The target is Rof, a transcriptional antiterminator from Colwellia, or possibly one domain of it: MANNISCDAHDYFEIVCMRRSLIKVTSKDNKIYHGIATDIKLVEKQEYLQISDDIKTEQLLLSEVKTLEALGNTIAQHNFSITW

The starting binder is a nanobody: EVQLVESGGGVVQPGGSLRLSCAASGFTVSDYSMYWYRQAAGIERELIASIDDDGLTFYVDSVKGRFTISRDNSENTMYLQMNSLRAEDTGLYYCAKSEPVSGPPPGFVLIQLYWGQGTLVTVSS

This is the structural model for those sequences.
Amino acid sequence: MANNISCDAHDYFEIVCMRRSLIKVTSKDNKIYHGIATDIKLVEKQEYLQISDDIKTEQLLLSEVKTLEALGNTIAQHNFSITW
Amino acid sequence: EVQLVESGGGVVQPGGSLRLSCAASGFTVSDYSMYWYRQAAGIERELIASIDDDGLTFYVDSVKGRFTISRDNSENTMYLQMNSLRAEDTGLYYCAKSEPVSGPPPGFVLIQLYWGQGTLVTVSS
């Protein structure tokens, strides 16, 4: 069973990286990642979201994301929550 | 009824400090993302700081290291501690609460904001 994400879901990850948005990400195993969305990295045909804060940089497989929250954007329409 | 009431604004000299309060009623502040925005004359409101329901914080670069957002659940109140104030910090300061609105499927929620009335901060010599 493939764990690929939809094109629409991929767009949300690209947008938050382009905006350098503050995000909160909840993974399917309920771990929480908080920081600035900085990049999407491709490693062995799998895409990872790179998330950085003042202390660390973490990578999370896009297909493991349950909820993406975009926070702290100055334009109100850029703040959202999406759950898959 | 949801209400947000800002207070603590005033006139200070450059380098001074103020503590803003956002007293909330009709909801519990720790259940929502809460925000501080400011509006200088002639420009749009800008986000300056936020704190989410897990206590995670965000600051724009221009205030990072000088401003601290916090909340006190026993008082149902959010605060903004503003240190090392500069003339460009002058403006009307608004607190805001997230107001989730259902969006298109699957599971998308647009976040709109419920606003307080604002409190004026003037930084001048």

The site has two main parts. The binder's CDR3 loop forms backbone hydrogen bonds with target N79, S81 and T83 and sets side chains against target Y12, F80 and I82. Its CDR2 loop meets target L22, K24 and H34. Numbering is sequential along each chain, with no antibody scheme applied. Nothing here is measured in a lab: both the structures and the effect of each edit are computed. Each variant is compared with the parent, the best design so far.

## Variant 1

Q: Binder T57, in CDR2, only grazes target H34. What does T57->S do?

A: Expected binding is about the same, so the parent stays. Serine also grazes H34, suggesting that threonine's extra methyl group contributes little.

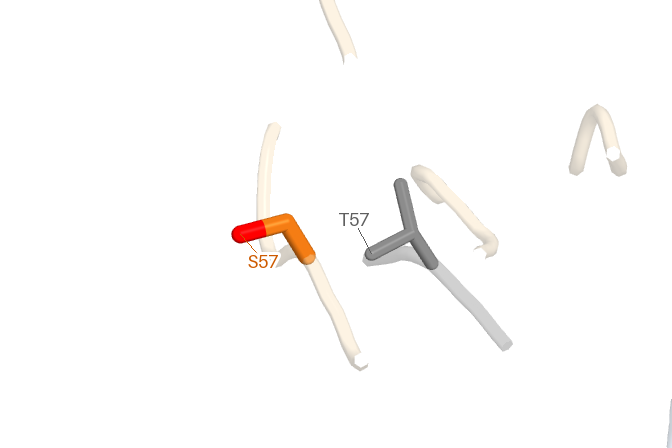
T57->S, with the old side chain gray and the new one orange; target residues, otherwise blue, are too distant to be drawn. Only one of the repeated predictions is pictured each time, with dashes for its possible hydrogen bonds; the text counts only contacts that most of the models share.

## Variant 2

Q: Binder G107 shares a backbone hydrogen bond with target T83. How does G107->L fare?

A: It is expected to be a comparable binder and is not kept. Leucine preserves the bond and rests against T83, with no evident benefit.

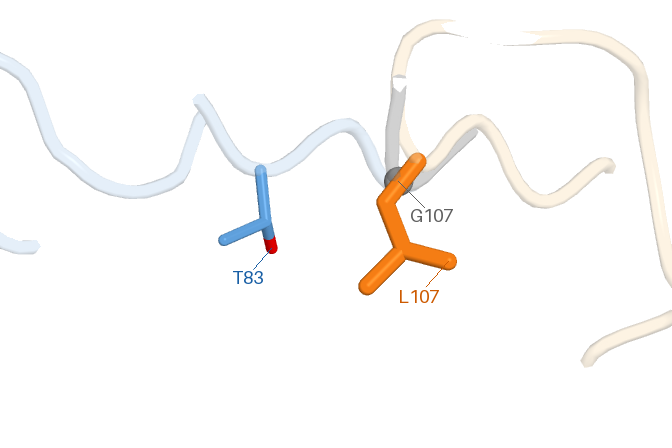
G107->L beside target T83.

## Variant 3

Q: Binder I111 bonds to the backbone of target N79 and packs against N79 and F80. What follows from I111->E?

A: A weaker binder is expected, and it has no reliable modelled placement. Glutamate probably pays to shed water in a partly nonpolar spot.

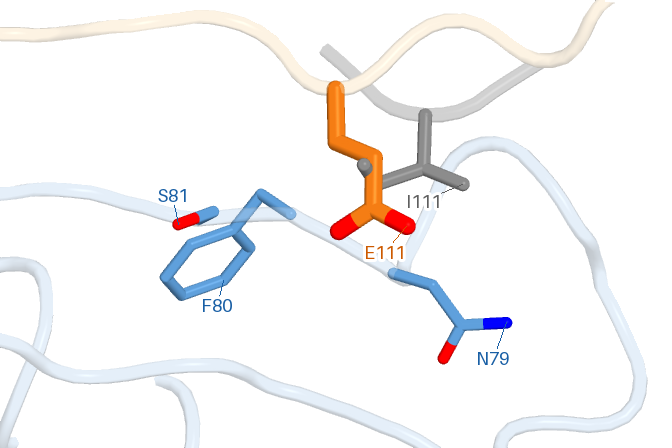
I111->E with target N79, F80 and S81.

## Variant 4

Q: Binder Q112, in CDR3, has no lasting contact with the target. Does Q112->L matter?

A: The variant is expected to be a stronger binder and becomes the parent. Leucine makes no consistent contact either, so the contacts leave the gain unexplained.

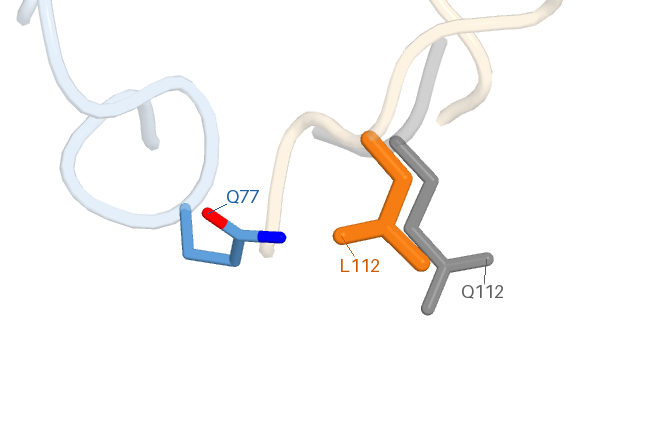
Q112->L with target Q77.

## Variant 5

Q: Binder F58, in CDR2, lies against target L22. What happens with F58->S?

A: This is expected to be a weaker binder, and its position on the target is uncertain. Small, polar serine likely cannot replace the ring's hydrophobic contact.

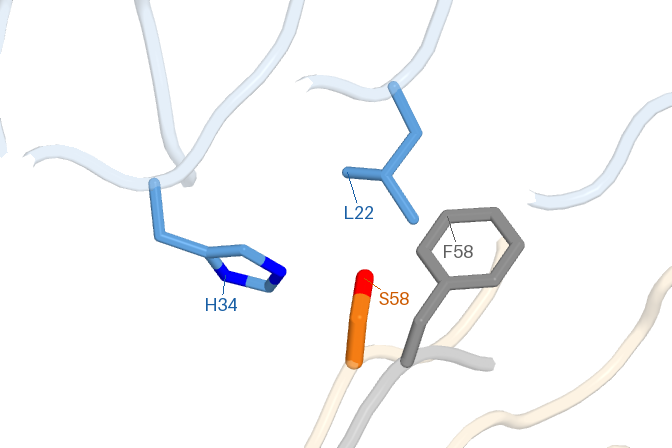
F58->S with target L22 and H34.

## Variant 6

Q: Binder G107 bonds to target T83, F108 nestles against target Y12, F80 and I82, and L110 meets target Q77. What about G107->M/F108->E/L110->D?

A: A much weaker binder is expected, with no dependable arrangement of the complex. Replacing two hydrophobic side chains with acids is a plausible cause, but no edit is isolated.

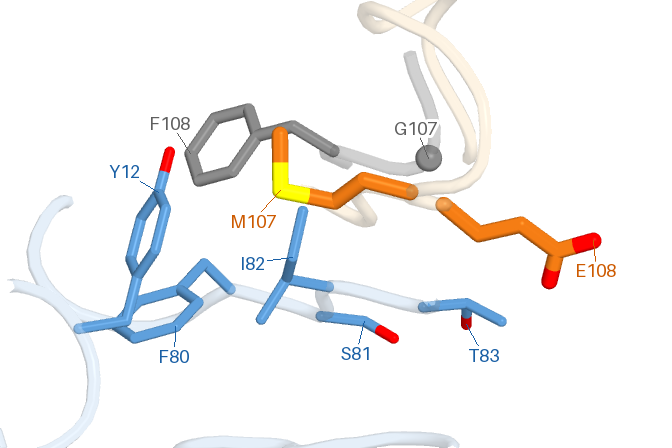
G107->M/F108->E, laid onto the parent's pose, with target Y12, F80, I82 and T83.

## Variant 7

Q: Binder D52 forms a salt bridge with target K24, while F58 and L110 touch target L22 and Q77, respectively. How does D52->F/F58->D/L110->I compare?

A: It is expected to be a weaker binder and cannot be placed with confidence. Losing the charge pair and putting an acid beside L22 could both contribute.

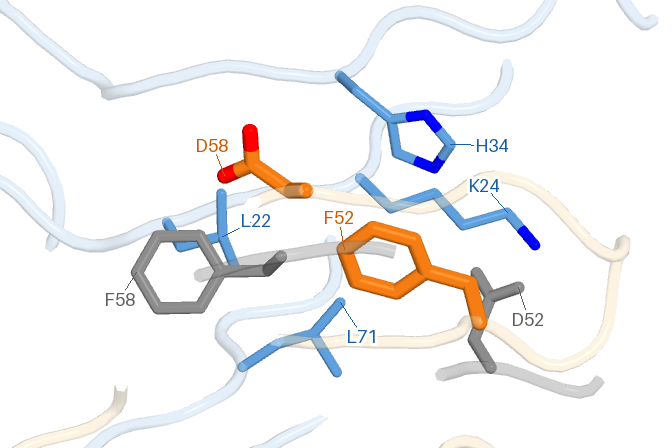
D52->F/F58->D with target L22, K24, H34 and L71.

## Variant 8

Q: Binder I111 sits against target N79 and F80, with a backbone bond to N79. What does I111->L bring?

A: The result is expected to be a stronger binder, and the edit is carried forward. Leucine keeps the same contacts, and binder K64 now reaches target D54. Moving the branch one carbon outward may improve the fit while keeping the side chain nonpolar.

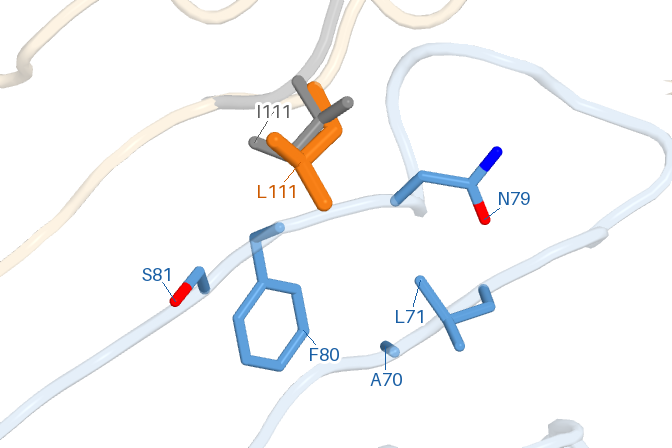
I111->L with target A70, L71, N79 and F80.

## Variant 9

Q: In CDR1, binder S33 brushes target L71 and Y35 rests on target G72; binder L111 meets target N79 and F80. What comes of S33->G/Y35->R/L111->F?

A: The expectation is a much weaker binder, with no settled placement. Phenylalanine may crowd its site, or the CDR1 edits may disturb that loop; their effects cannot be separated.

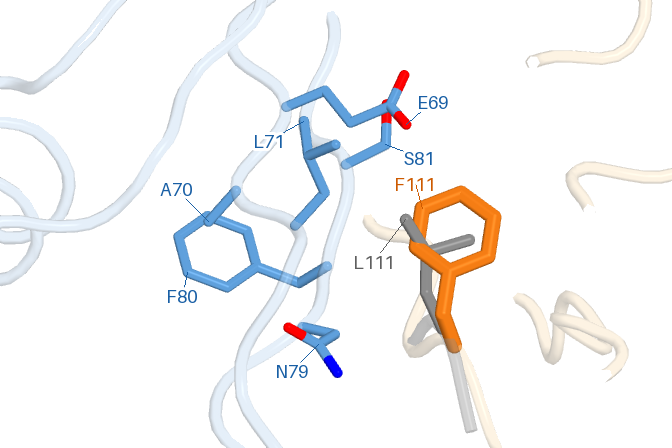
L111->F with target A70, L71, N79 and F80.

## Variant 10

Q: Binder G107 pairs with target T83 through the backbone. What is the effect of G107->Q?

A: This variant is expected to be a much weaker binder. The pairing survives, while binder Y37 loses a hydrogen bond to the backbone of target N73. Since an earlier parent tolerates leucine here, simply adding a side chain is an incomplete explanation.

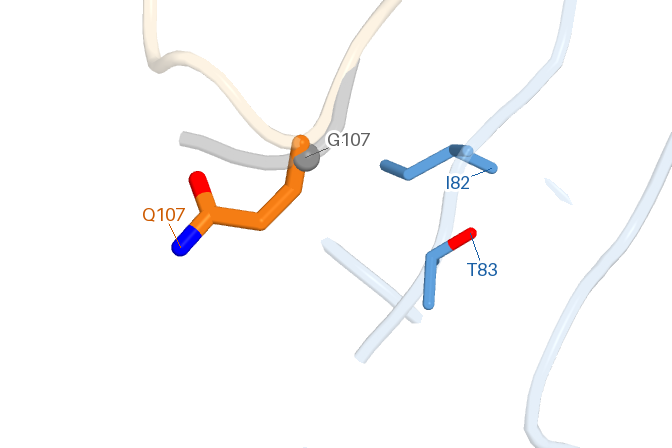
G107->Q with target I82 and T83.

## Variant 11

Q: Binder L110 leans on target Q77. How does L110->P turn out?

A: A much weaker binder is expected. Proline gives up Q77 and only skims target N79 and F80, and the bond from binder Y37 to target N73 disappears. Lost packing or proline's restricted backbone may be responsible.

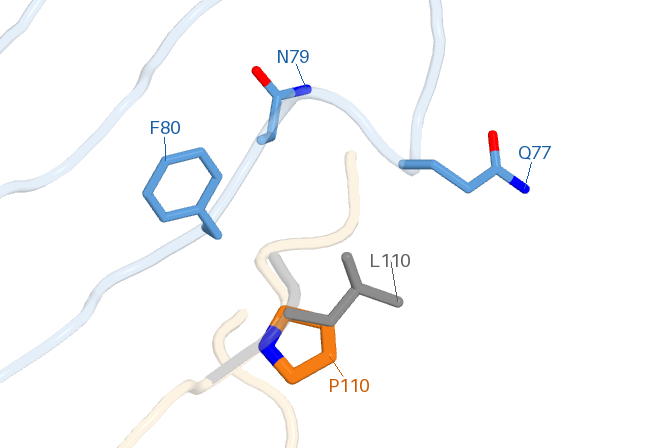
L110->P with target Q77, N79 and F80.

## Variant 12

Q: In this parent, binder F58 covers target L22 and I36. What does F58->P do?

A: It is expected to make a much weaker binder. Proline touches L22 but no longer I36. As with serine, the side chain seems too small for this hydrophobic patch, and proline may also distort the backbone.

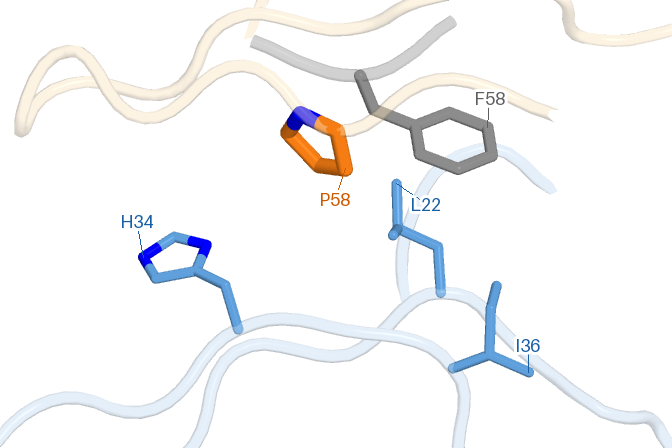
F58->P with target L22, H34 and I36.

## Variant 13

Q: Binder D54 forms a salt bridge with target K24. What follows from D54->S?

A: Expected binding is essentially unchanged, and the parent stays. Serine hardly reaches K24, and binder L56 loses its contact with that lysine too. This bridge may be dispensable because nearby binder D52 can still balance the charge.

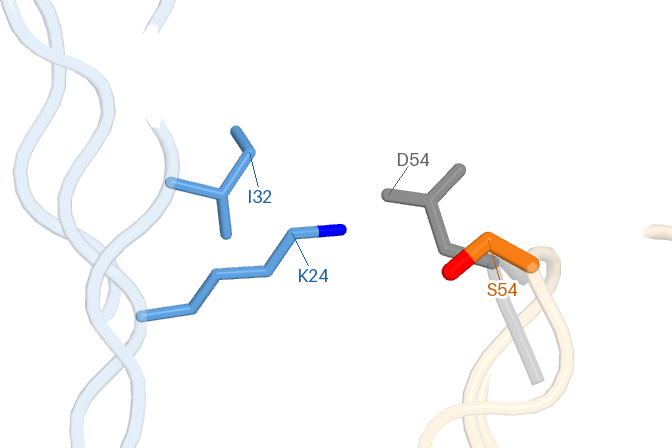
Binder D54->S with target K24 and I32.

## Variant 14

Q: In CDR3, binder S102 has no stable target contact, P105 grazes target Y12, and L110 packs against target Q77. What happens with S102->P/P105->R/L110->P?

A: The combination is expected to be a stronger binder, and all three edits enter the parent. R105 forms a salt bridge with target D8 and a hydrogen bond to Y12. P102 has no steady partner, and P110 lightly touches target N79 and F80.

Arginine's new bonds are a plausible source of the gain, though the prolines may also reshape the loop. L110->P alone is predicted to be harmful, so its companions evidently offset or alter its effect. The bond from binder Y37 to target N73 is lost here too, which suggests it is not essential.

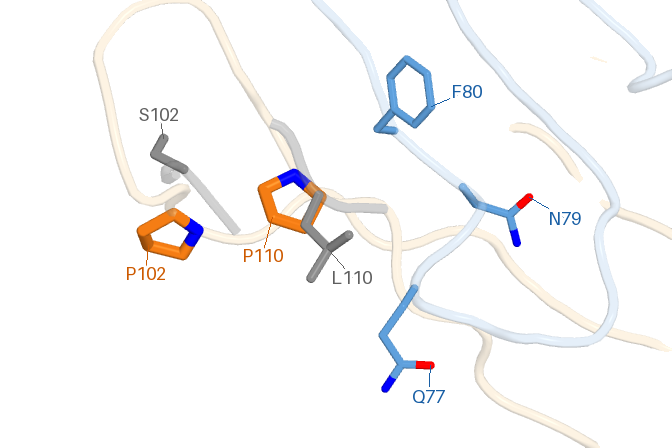
S102->P/L110->P with target Q77, N79 and F80.

## Variant 15

Q: Binder S50, in CDR2, makes only glancing contact with target L22. How does S50->D fare?

A: It is expected to be a weaker binder, even though aspartate packs against L22 and hydrogen-bonds to target H34. Burying a charge beside leucine may cost more than the new bond returns.

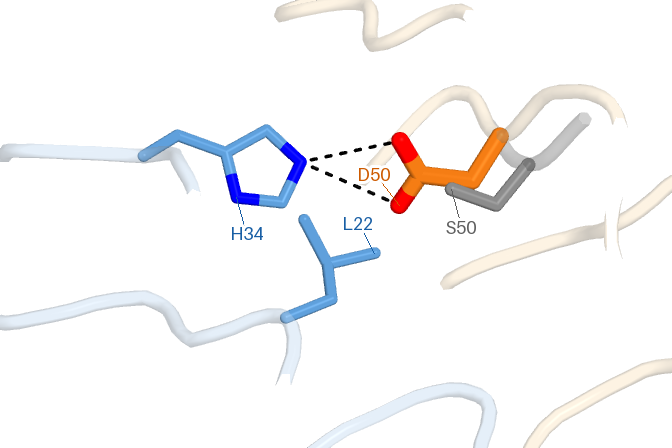
S50->D with target L22 and H34.

## Variant 16

Q: Binder L111 contacts target N79 and F80 and bonds to the N79 backbone. What about L111->N?

A: The expected result is a much weaker binder. Asparagine retains both interactions with N79 but loses F80. It is close to leucine in size, so nonpolar character is probably what matters, as the glutamate edit also suggests.

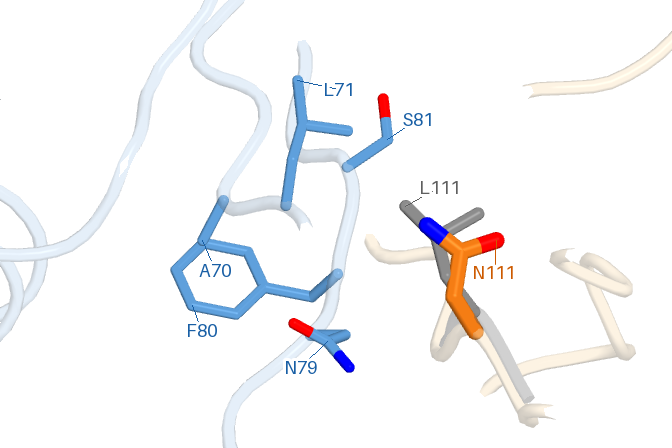
L111->N with target A70, L71, N79 and F80.

## Variant 17

Q: Binder F108 sits among target Y12, F80 and I82. What does F108->H change?

A: The variant is expected to be a much weaker binder. Histidine touches the same residues, but its smaller, more polar ring likely suits this hydrophobic cluster poorly.

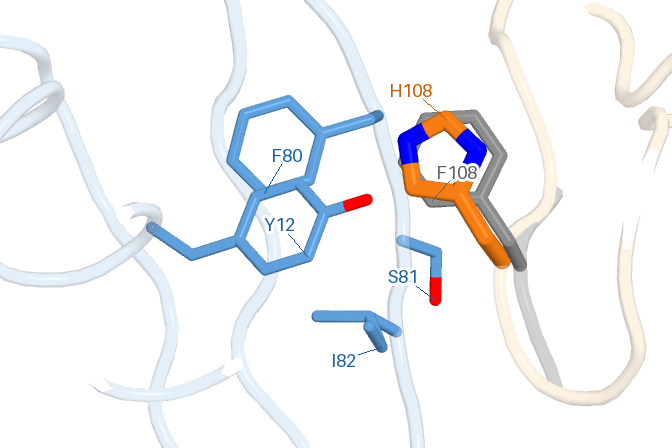
F108->H with target Y12, F80, S81 and I82.

## Variant 18

Q: Binder G107 hydrogen-bonds to the backbone of target T83. How does G107->Y compare?

A: A much weaker binder is expected, although the bond persists and binder L112 gains contact with target A76. The contacts do not explain why tyrosine and glutamine fare poorly when leucine, on a different parent, is tolerated.

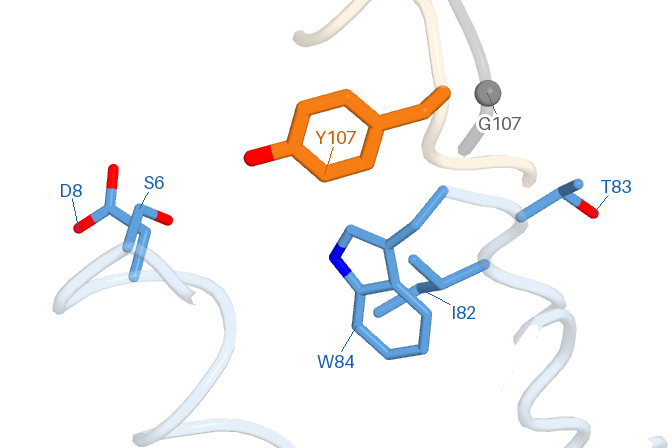
G107->Y with target S6, D8, I82, T83 and W84.

## Variant 19

Q: Binder L56, in CDR2, rests against target H34. What comes of L56->M?

A: This is expected to be a weaker binder, so the parent stays. Methionine keeps H34 and adds target I32, but holding its more flexible chain still may outweigh the added contact.

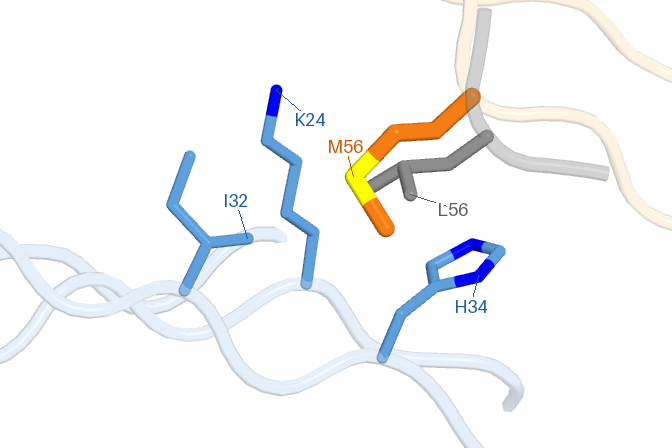
L56->M with target K24, I32 and H34.

## The resulting design

The best design carries S102->P/P105->R/L110->P/I111->L/Q112->L. It is expected to be a much stronger binder than the start, with moderate confidence in the modelled interface.

Its sequence is: EVQLVESGGGVVQPGGSLRLSCAASGFTVSDYSMYWYRQAAGIERELIASIDDDGLTFYVDSVKGRFTISRDNSENTMYLQMNSLRAEDTGLYYCAKSEPVPGPRPGFVPLLLYWGQGTLVTVSS

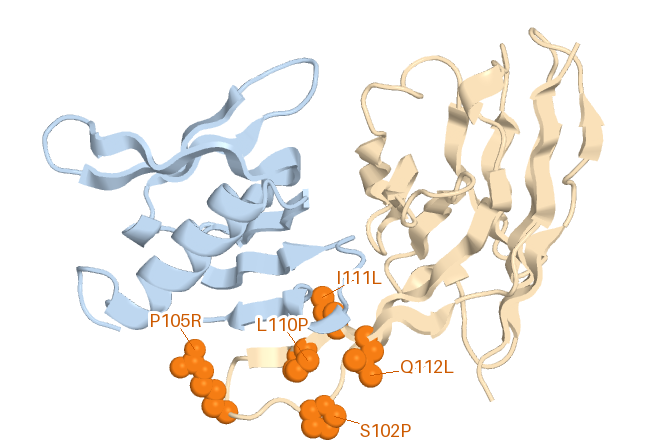
The final complex, with the target pale blue, the binder pale orange and the side chains that differ from the start as orange spheres.

## What this target wants

The predictions favor a CDR3 whose backbone at 107, 109 and 111 pairs with target T83, S81 and N79, supported by hydrophobic side chains. Phenylalanine suits binder position 108, against target Y12, F80 and I82, and leucine is the best residue tried at 111. Glycine is the safe choice at 107. Leucine at 112 is favored without a clear contact to explain it. Arginine at 105 reaches target D8 and Y12, though its support comes only together with prolines at 102 and 110.

In CDR2, the predictions favor phenylalanine at 58 over target L22 and I36, and leucine at 56 against target H34. Binder D52, D53 and D54 all pair with target K24 in the final model, although serine is tolerated at 54.

The edits to avoid, by these predictions, are polar or charged residues at binder positions 108 and 111, serine or proline at 58, aspartate at 50, methionine at 56, glutamine or tyrosine at 107, and proline at 110 on its own. Matching the chemistry of each patch appears to matter more than adding contacts.